# Fitting a nanobody to a STAS/SEC14 domain

How does a nanobody cover greasy side chains while satisfying the acids and exposed backbone groups beside them? That is the problem posed by this site on a STAS/SEC14 domain-containing protein from Flavobacteriaceae.

Target: MEFEKSKYSKILNYYKIEKPFGNFYLCEHFFIAELSEGIHFDWKMIENVSVDLIDYYGNKTSLGYISNRINSYSIDPHFWNKIDKKYGIFTNSAIVYYNEMMYMNATLEKQFSNINIKRCISLEEAINWVLEKETNK

Starting nanobody: QVQLVESGGGVVQPGRSLRLSCAASGFTFPTGSMGWYRQAPGKQRELVAYIYLRLDFTRYADSVKGRFTISRDNSKNTMYLQMNSLKPEDTAVYYCARRAYPRPGYFYWGQGTQVTVSS

All structures and binding effects here are computed and would need experimental confirmation. Numbering is sequential along each chain, not an antibody scheme. Each step modifies the running best and is compared with it.

## Step 1: S33N and Y52H

Problem: Binder Ser33 hydrogen-bonds to target Glu28, while binder Tyr52 bonds to target His29 and touches target Leu12 and Leu131. Would skipping this pair mean missing a better binder?

Solution: No, predicted binding falls sharply. No reliable pose emerges, so neither change can be singled out.

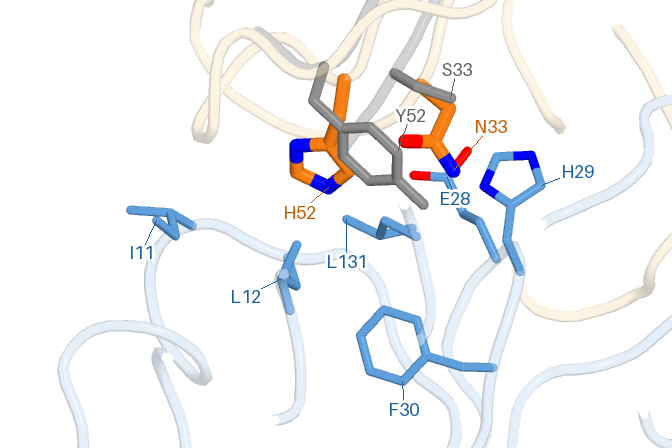
S33N and Y52H overlaid on the earlier pose, with old side chains gray, new ones orange, and target residues, including Glu28 and His29, blue. In every panel, a dashed line is a polar contact in that particular model; only those that persist from model to model count as bonds in the text.

## Step 2: F57L and R59I

Problem: Binder Phe57 rests on target Leu131, and binder Arg59 hydrogen-bonds to the target backbone at Leu131 and Glu132. Do these changes weaken binding?

Solution: Yes, greatly, in the prediction. The pose is uncertain, but isoleucine cannot supply arginine's side-chain hydrogen bonds.

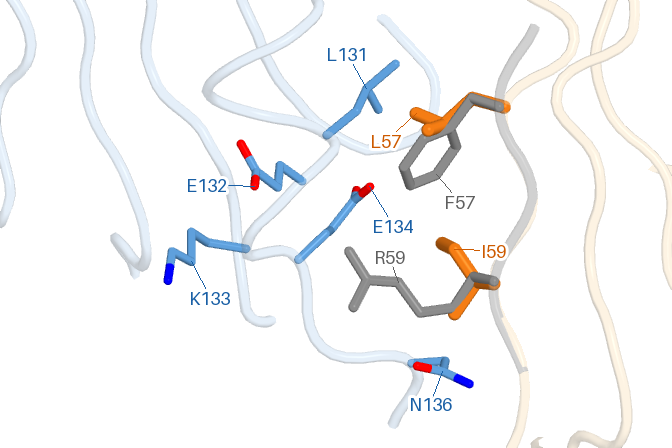
F57L and R59I on the earlier pose, near target Leu131, Glu132 and Glu134.

## Step 3: R54I and P102L

Problem: Binder Arg54 lies against target Ile11, and binder Pro102 grazes target Tyr15 and Tyr56. Is the variant tighter, looser or the same?

Solution: Much looser, as modelled, with no dependable structure to explain why.

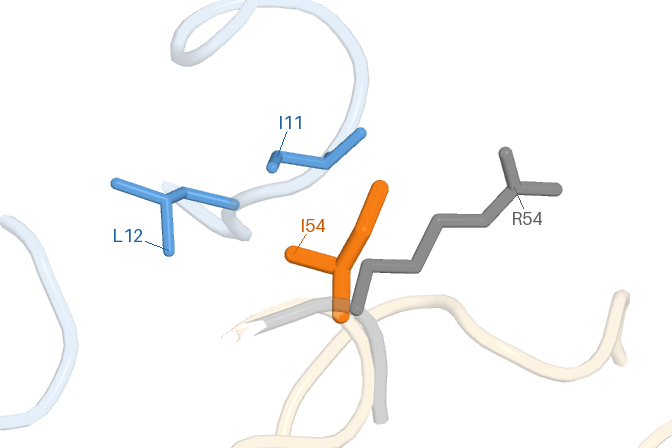
R54I on the earlier pose, beside target Ile11 and Leu12.

## Step 4: P30T

Problem: Binder Pro30, in CDR1, makes no lasting target contact. Does threonine leave binding unchanged?

Solution: No, computed binding drops steeply and the pose becomes uncertain. Contacts do not explain this, though proline may help shape the loop.

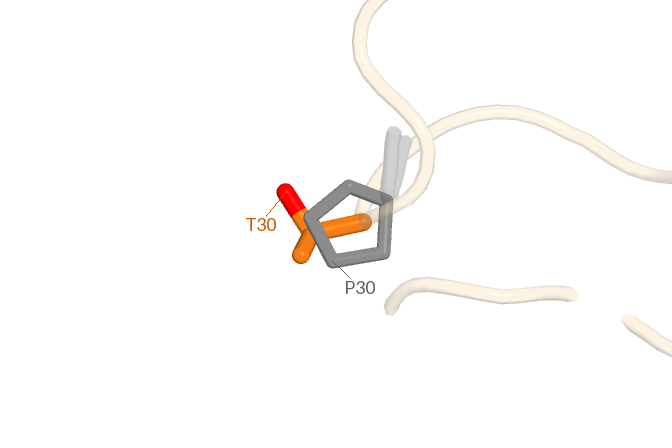
P30T on the earlier pose, with no target residue close enough to draw.

## Step 5: R54Q and P104Y

Problem: Binder Arg54 contacts target Ile11, and binder Pro104, in CDR3, sits against target Tyr56. Does this variant gain or lose affinity?

Solution: It loses much of its predicted affinity and finds no convincing placement. Tyrosine may be too bulky, although R54Q could also be responsible.

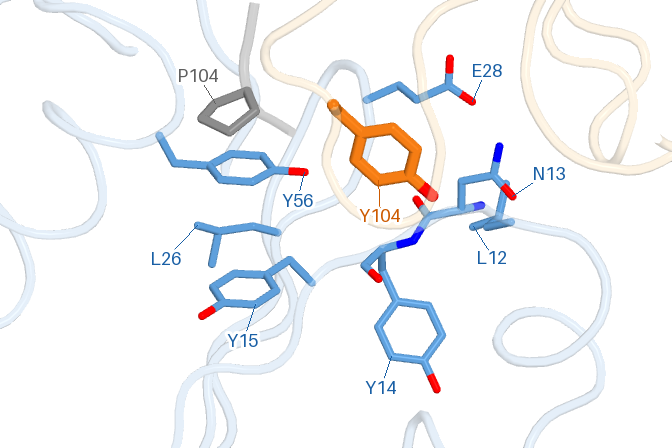
P104Y on the earlier pose, near target Asn13, Tyr15 and Tyr56.

## Step 6: Y52L and P104I

Problem: Binder Tyr52 meets target Leu12, His29 and Leu131, while binder Pro104 meets target Tyr56. Are these replacements better, worse or equivalent?

Solution: Far worse, by prediction. The pose is unresolved, but losing tyrosine's ring and its bond to target His29 plausibly contributes.

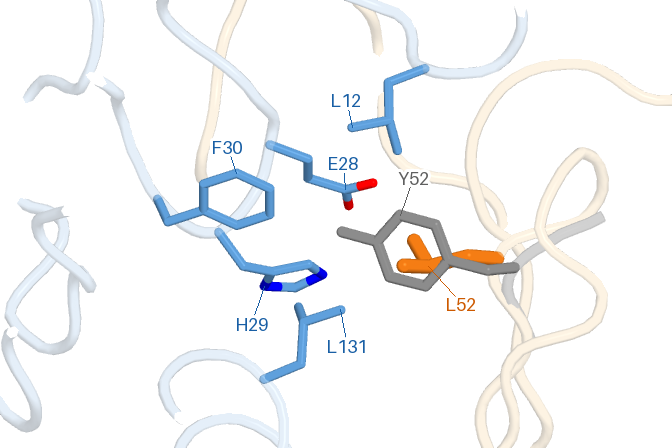
Y52L beside target Leu12, His29 and Leu131.

## Step 7: Y50Q and R54L

Problem: Binder Tyr50 touches target His29 and hydrogen-bonds to target Glu134, while binder Arg54 contacts target Ile11. Would omitting this variant cost us a better binder?

Solution: No, expected binding declines severely, with no trustworthy pose. Glutamine may lack tyrosine's reach. The start remains the running best.

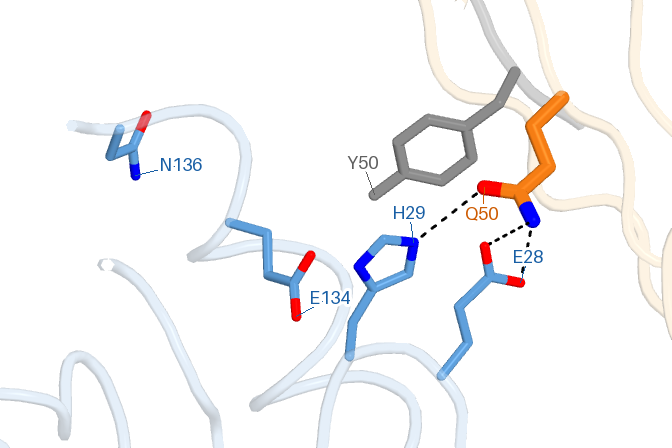
Y50Q near target His29 and Glu134.

## Step 8: P30T and R54G

Problem: Binder Pro30 has no regular target partner, and binder Arg54 leans on target Ile11. Does this pair make a weaker binder?

Solution: No, a stronger one is predicted, and it becomes the running best. Both new residues only brush target Ile11, and binder Thr31 loses its hydrogen bond to target Asn13. Since P30T alone does badly, R54G makes the difference in this background. Glycine may permit a CDR2 backbone shape that other residues resist.

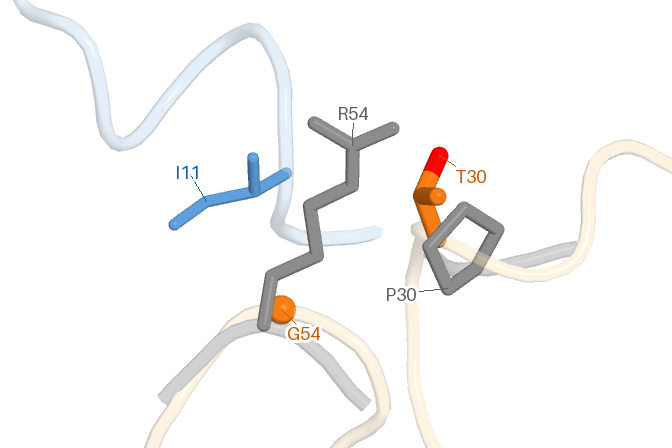
P30T and R54G around target Ile11.

## Step 9: T30L and F57Y

Problem: Binder Thr30 grazes target Ile11, and binder Phe57 covers target Leu131. Tighter, looser or the same?

Solution: Looser, by computation. The new tyrosine hydrogen-bonds to target Asn128, and binder Arg103 gains a salt bridge to target Asp55. These added contacts leave the decline unexplained.

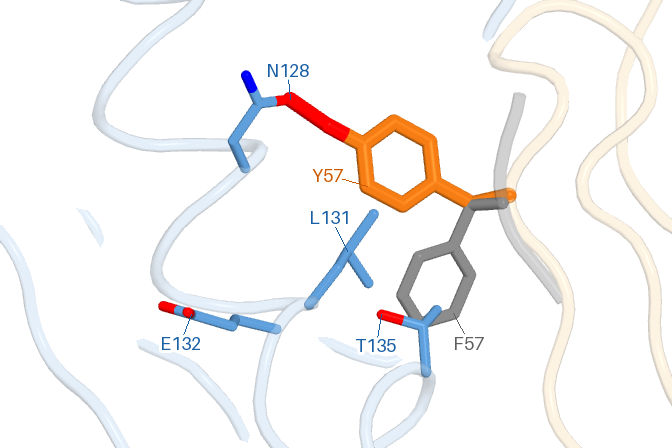
F57Y beside target Asn128, Leu131 and Thr135.

## Step 10: R98Q and Y101S

Problem: Binder Arg98 just reaches target Asn13. Binder Tyr101 lies against target Asn13 and Tyr14, bonding to the latter's backbone. Is binding unchanged?

Solution: No, predicted binding rises, and both changes carry forward. Binder Gln98 has no persistent contact, and binder Ser101 skims target Tyr56. Binder Pro102 now settles against target Asn13 and Tyr14, suggesting that CDR3 repacks, though neither change is tested alone.

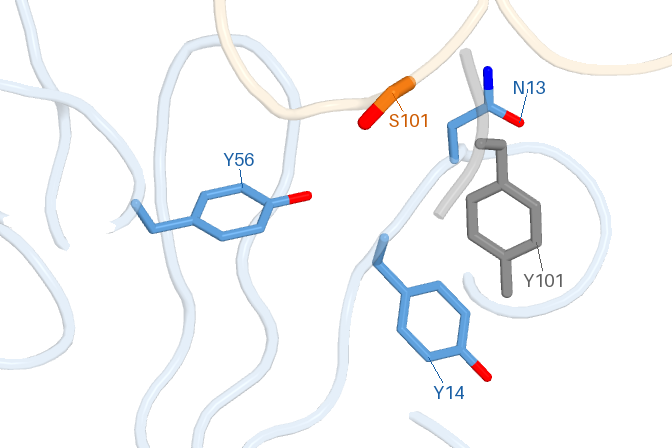
Y101S near target Asn13, Tyr14 and Tyr56.

## Step 11: G54V

Problem: Binder Gly54 lightly touches target Ile11. Does valine gain or lose affinity?

Solution: Modelled affinity falls heavily, leaving no reliable pose. A hydrophobic residue might seem to suit isoleucine, but branched valine restricts the backbone, which probably matters more here.

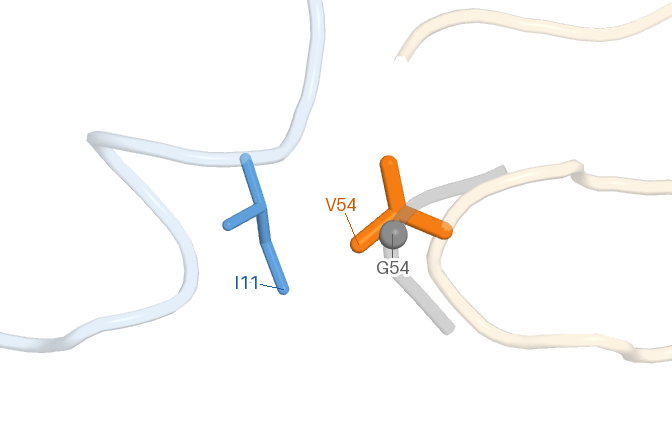
G54V beside target Ile11.

## Step 12: L55M

Problem: Binder Leu55 nestles against target Tyr8, Ile11 and Leu12. Is methionine better, worse or equivalent?

Solution: Better in the prediction, making this the running best. Binder Met55 contacts target Leu131 instead, and binder Arg99 trades its salt bridge with target Glu28 for a hydrogen bond to that residue's backbone. The flexible, unbranched methionine may fit more easily beside the binder's aromatic rings.

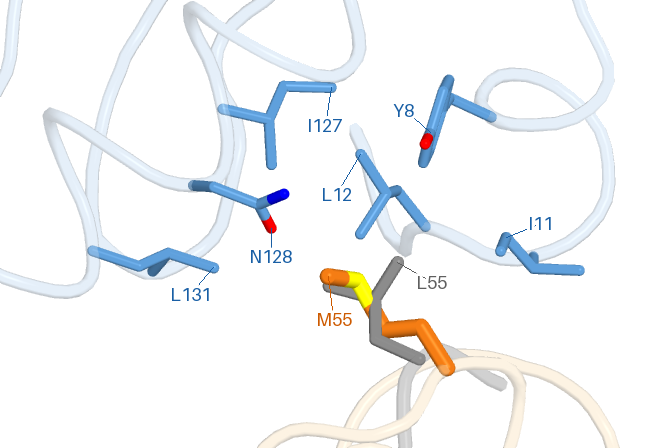
L55M among target Tyr8, Ile11, Leu12 and Leu131.

## Step 13: P102E and P104A

Problem: Binder Pro102 contacts target Asn13, Tyr14, Cys27 and Tyr56, while binder Pro104 now meets target Tyr57. Would passing over this pair forfeit a better binder?

Solution: No, computed binding is far poorer and the pose unsettled. Removing both prolines may loosen CDR3, and glutamate may suit this aromatic patch poorly.

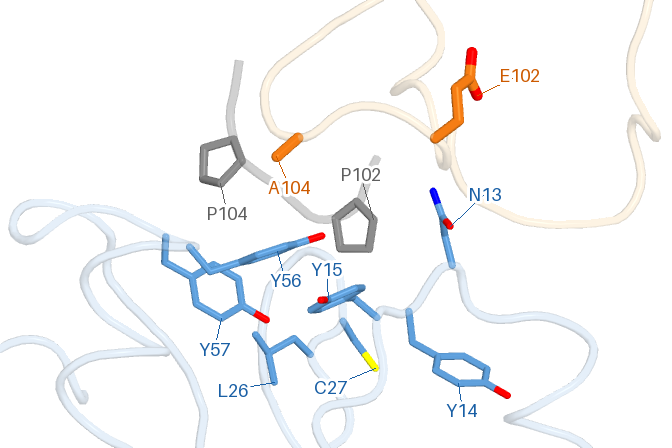
P102E and P104A on the earlier pose, near target Tyr14, Tyr56 and Tyr57.

## Step 14: R59D

Problem: Binder Arg59 now bonds to the target backbone at Leu131 and Glu134 and forms a salt bridge with the latter. Does aspartate weaken binding?

Solution: Yes, the predicted loss is large. Binder Asp59 merely grazes target Lys133. A short, negative side chain probably cannot replace a long hydrogen-bond donor beside these glutamates.

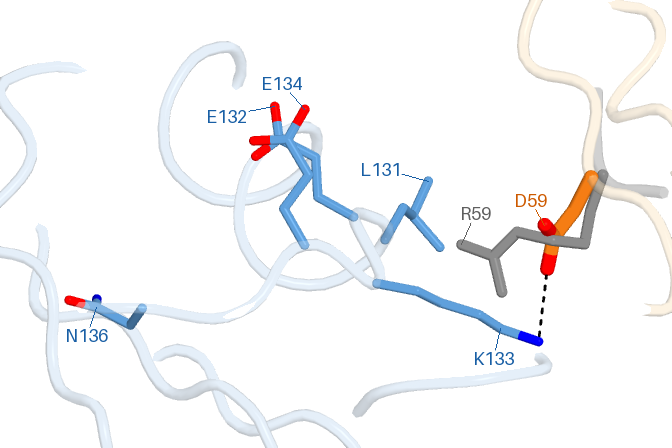
R59D near target Leu131, Lys133 and Glu134.

## Step 15: P104L

Problem: Binder Pro104 rests against target Tyr57. Is binding with leucine tighter, looser or the same?

Solution: Far looser, as predicted, without a dependable pose. Leucine is also nonpolar, so proline's compactness or rigidity is probably what counts.

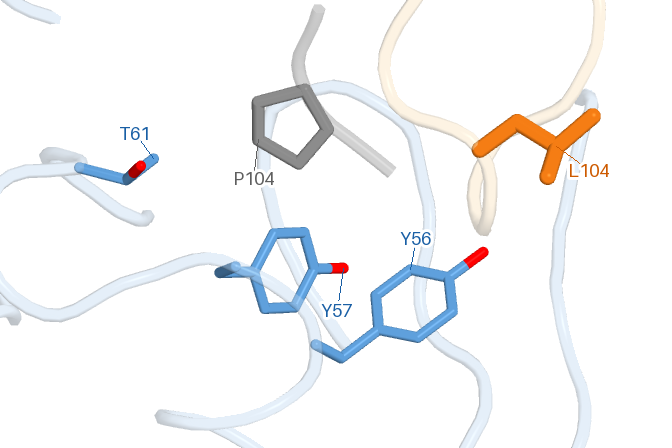
P104L on the earlier pose, near target Tyr56, Tyr57 and Thr61.

## Step 16: T30E and R103G

Problem: Binder Thr30 brushes target Ile11. Binder Arg103 bonds to the backbone of target Asp55 and lies along target Tyr56. Does binding stay the same?

Solution: No, modelled binding drops sharply. Binder Glu30 still brushes target Ile11, and binder Gly103 retains a backbone hydrogen bond to target Tyr56. Losing arginine's side-chain contacts may contribute, as may lost packing by binder Met55 and Pro104.

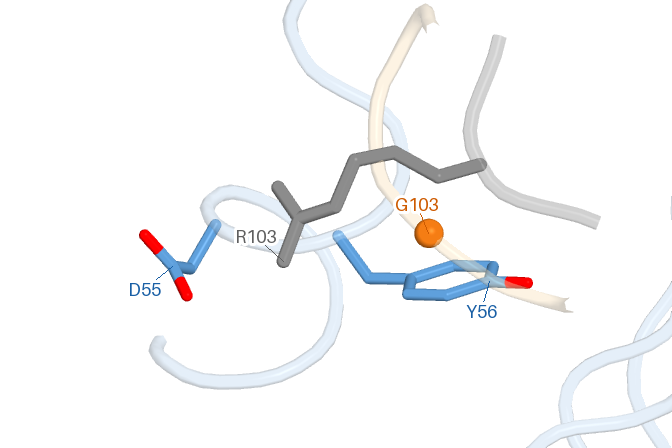
R103G beside target Asp55 and Tyr56.

## Step 17: Y52F and S101G

Problem: Binder Tyr52 hydrogen-bonds to target His29 and touches target Leu131, while binder Ser101 skims target Asn13 and Tyr56. Is affinity gained or lost?

Solution: Much predicted affinity is lost. Binder Phe52 contacts target Glu28 and Leu131 but lacks the hydroxyl that bonds to histidine. That may matter, though glycine could also unsettle CDR3.

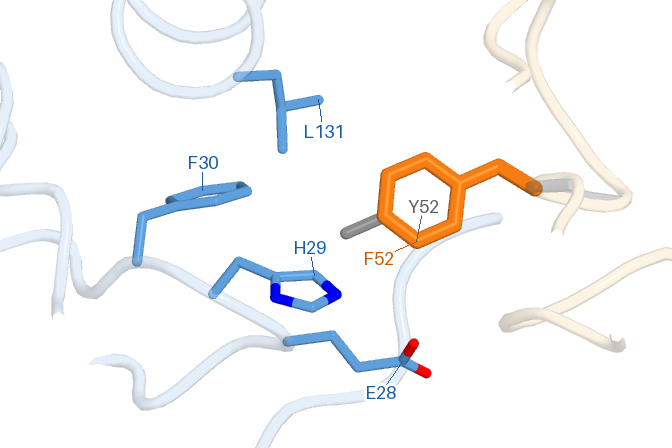
Y52F near target Glu28, His29 and Leu131.

## Step 18: R59K and R103F

Problem: Binder Arg59 engages target Leu131 and Glu134, and binder Arg103 engages target Asp55 and Tyr56. Better, worse or equivalent?

Solution: Far worse, by computation. Binder Lys59 forms a salt bridge with target Glu132, and binder Phe103 scarcely reaches target Tyr56. Both arginines' bonds to the target backbone disappear, a likely cost.

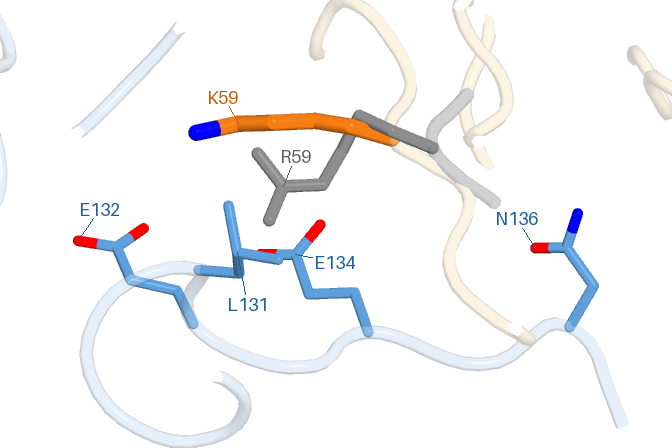
R59K near target Leu131, Glu132 and Glu134.

## What this target wants

The overall best comes from step 12. It carries P30T, R54G, L55M, R98Q and Y101S, has a confidently modelled interface, and is predicted to bind far better than the start.

Final nanobody: QVQLVESGGGVVQPGRSLRLSCAASGFTFTTGSMGWYRQAPGKQRELVAYIYLGMDFTRYADSVKGRFTISRDNSKNTMYLQMNSLKPEDTAVYYCAQRASPRPGYFYWGQGTQVTVSS

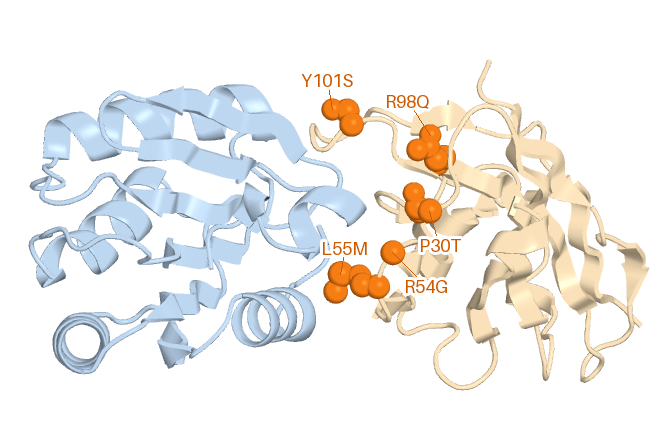
The final complex, with the target pale blue, the binder pale orange and side chains differing from the start as orange spheres.

The predictions favor a hydrophobic cluster of binder Tyr52, Met55 and Phe57 around target Leu131, bordered by hydrogen-bond donors. Binder Ser33 and Arg99 meet target Glu28, the hydroxyl of binder Tyr52 meets target His29, and binder Tyr50 and Arg59 meet target Glu134. Binder Thr31 and Gly32 hold the target backbone at Lys10 and Ile11.

In the binder's CDR3, they favor compact Pro102 and Pro104 against the target's tyrosines, with Arg103 reaching the target backbone. Binder position 54 does best as glycine, while Gln98 and Ser101 are supported only as a pair.

The clearest things the predictions discourage in the binder are an acid at 59, valine at 54 and leucine at 104. Replacing binder Tyr50 or Tyr52 also looks risky, although that evidence comes only from paired changes.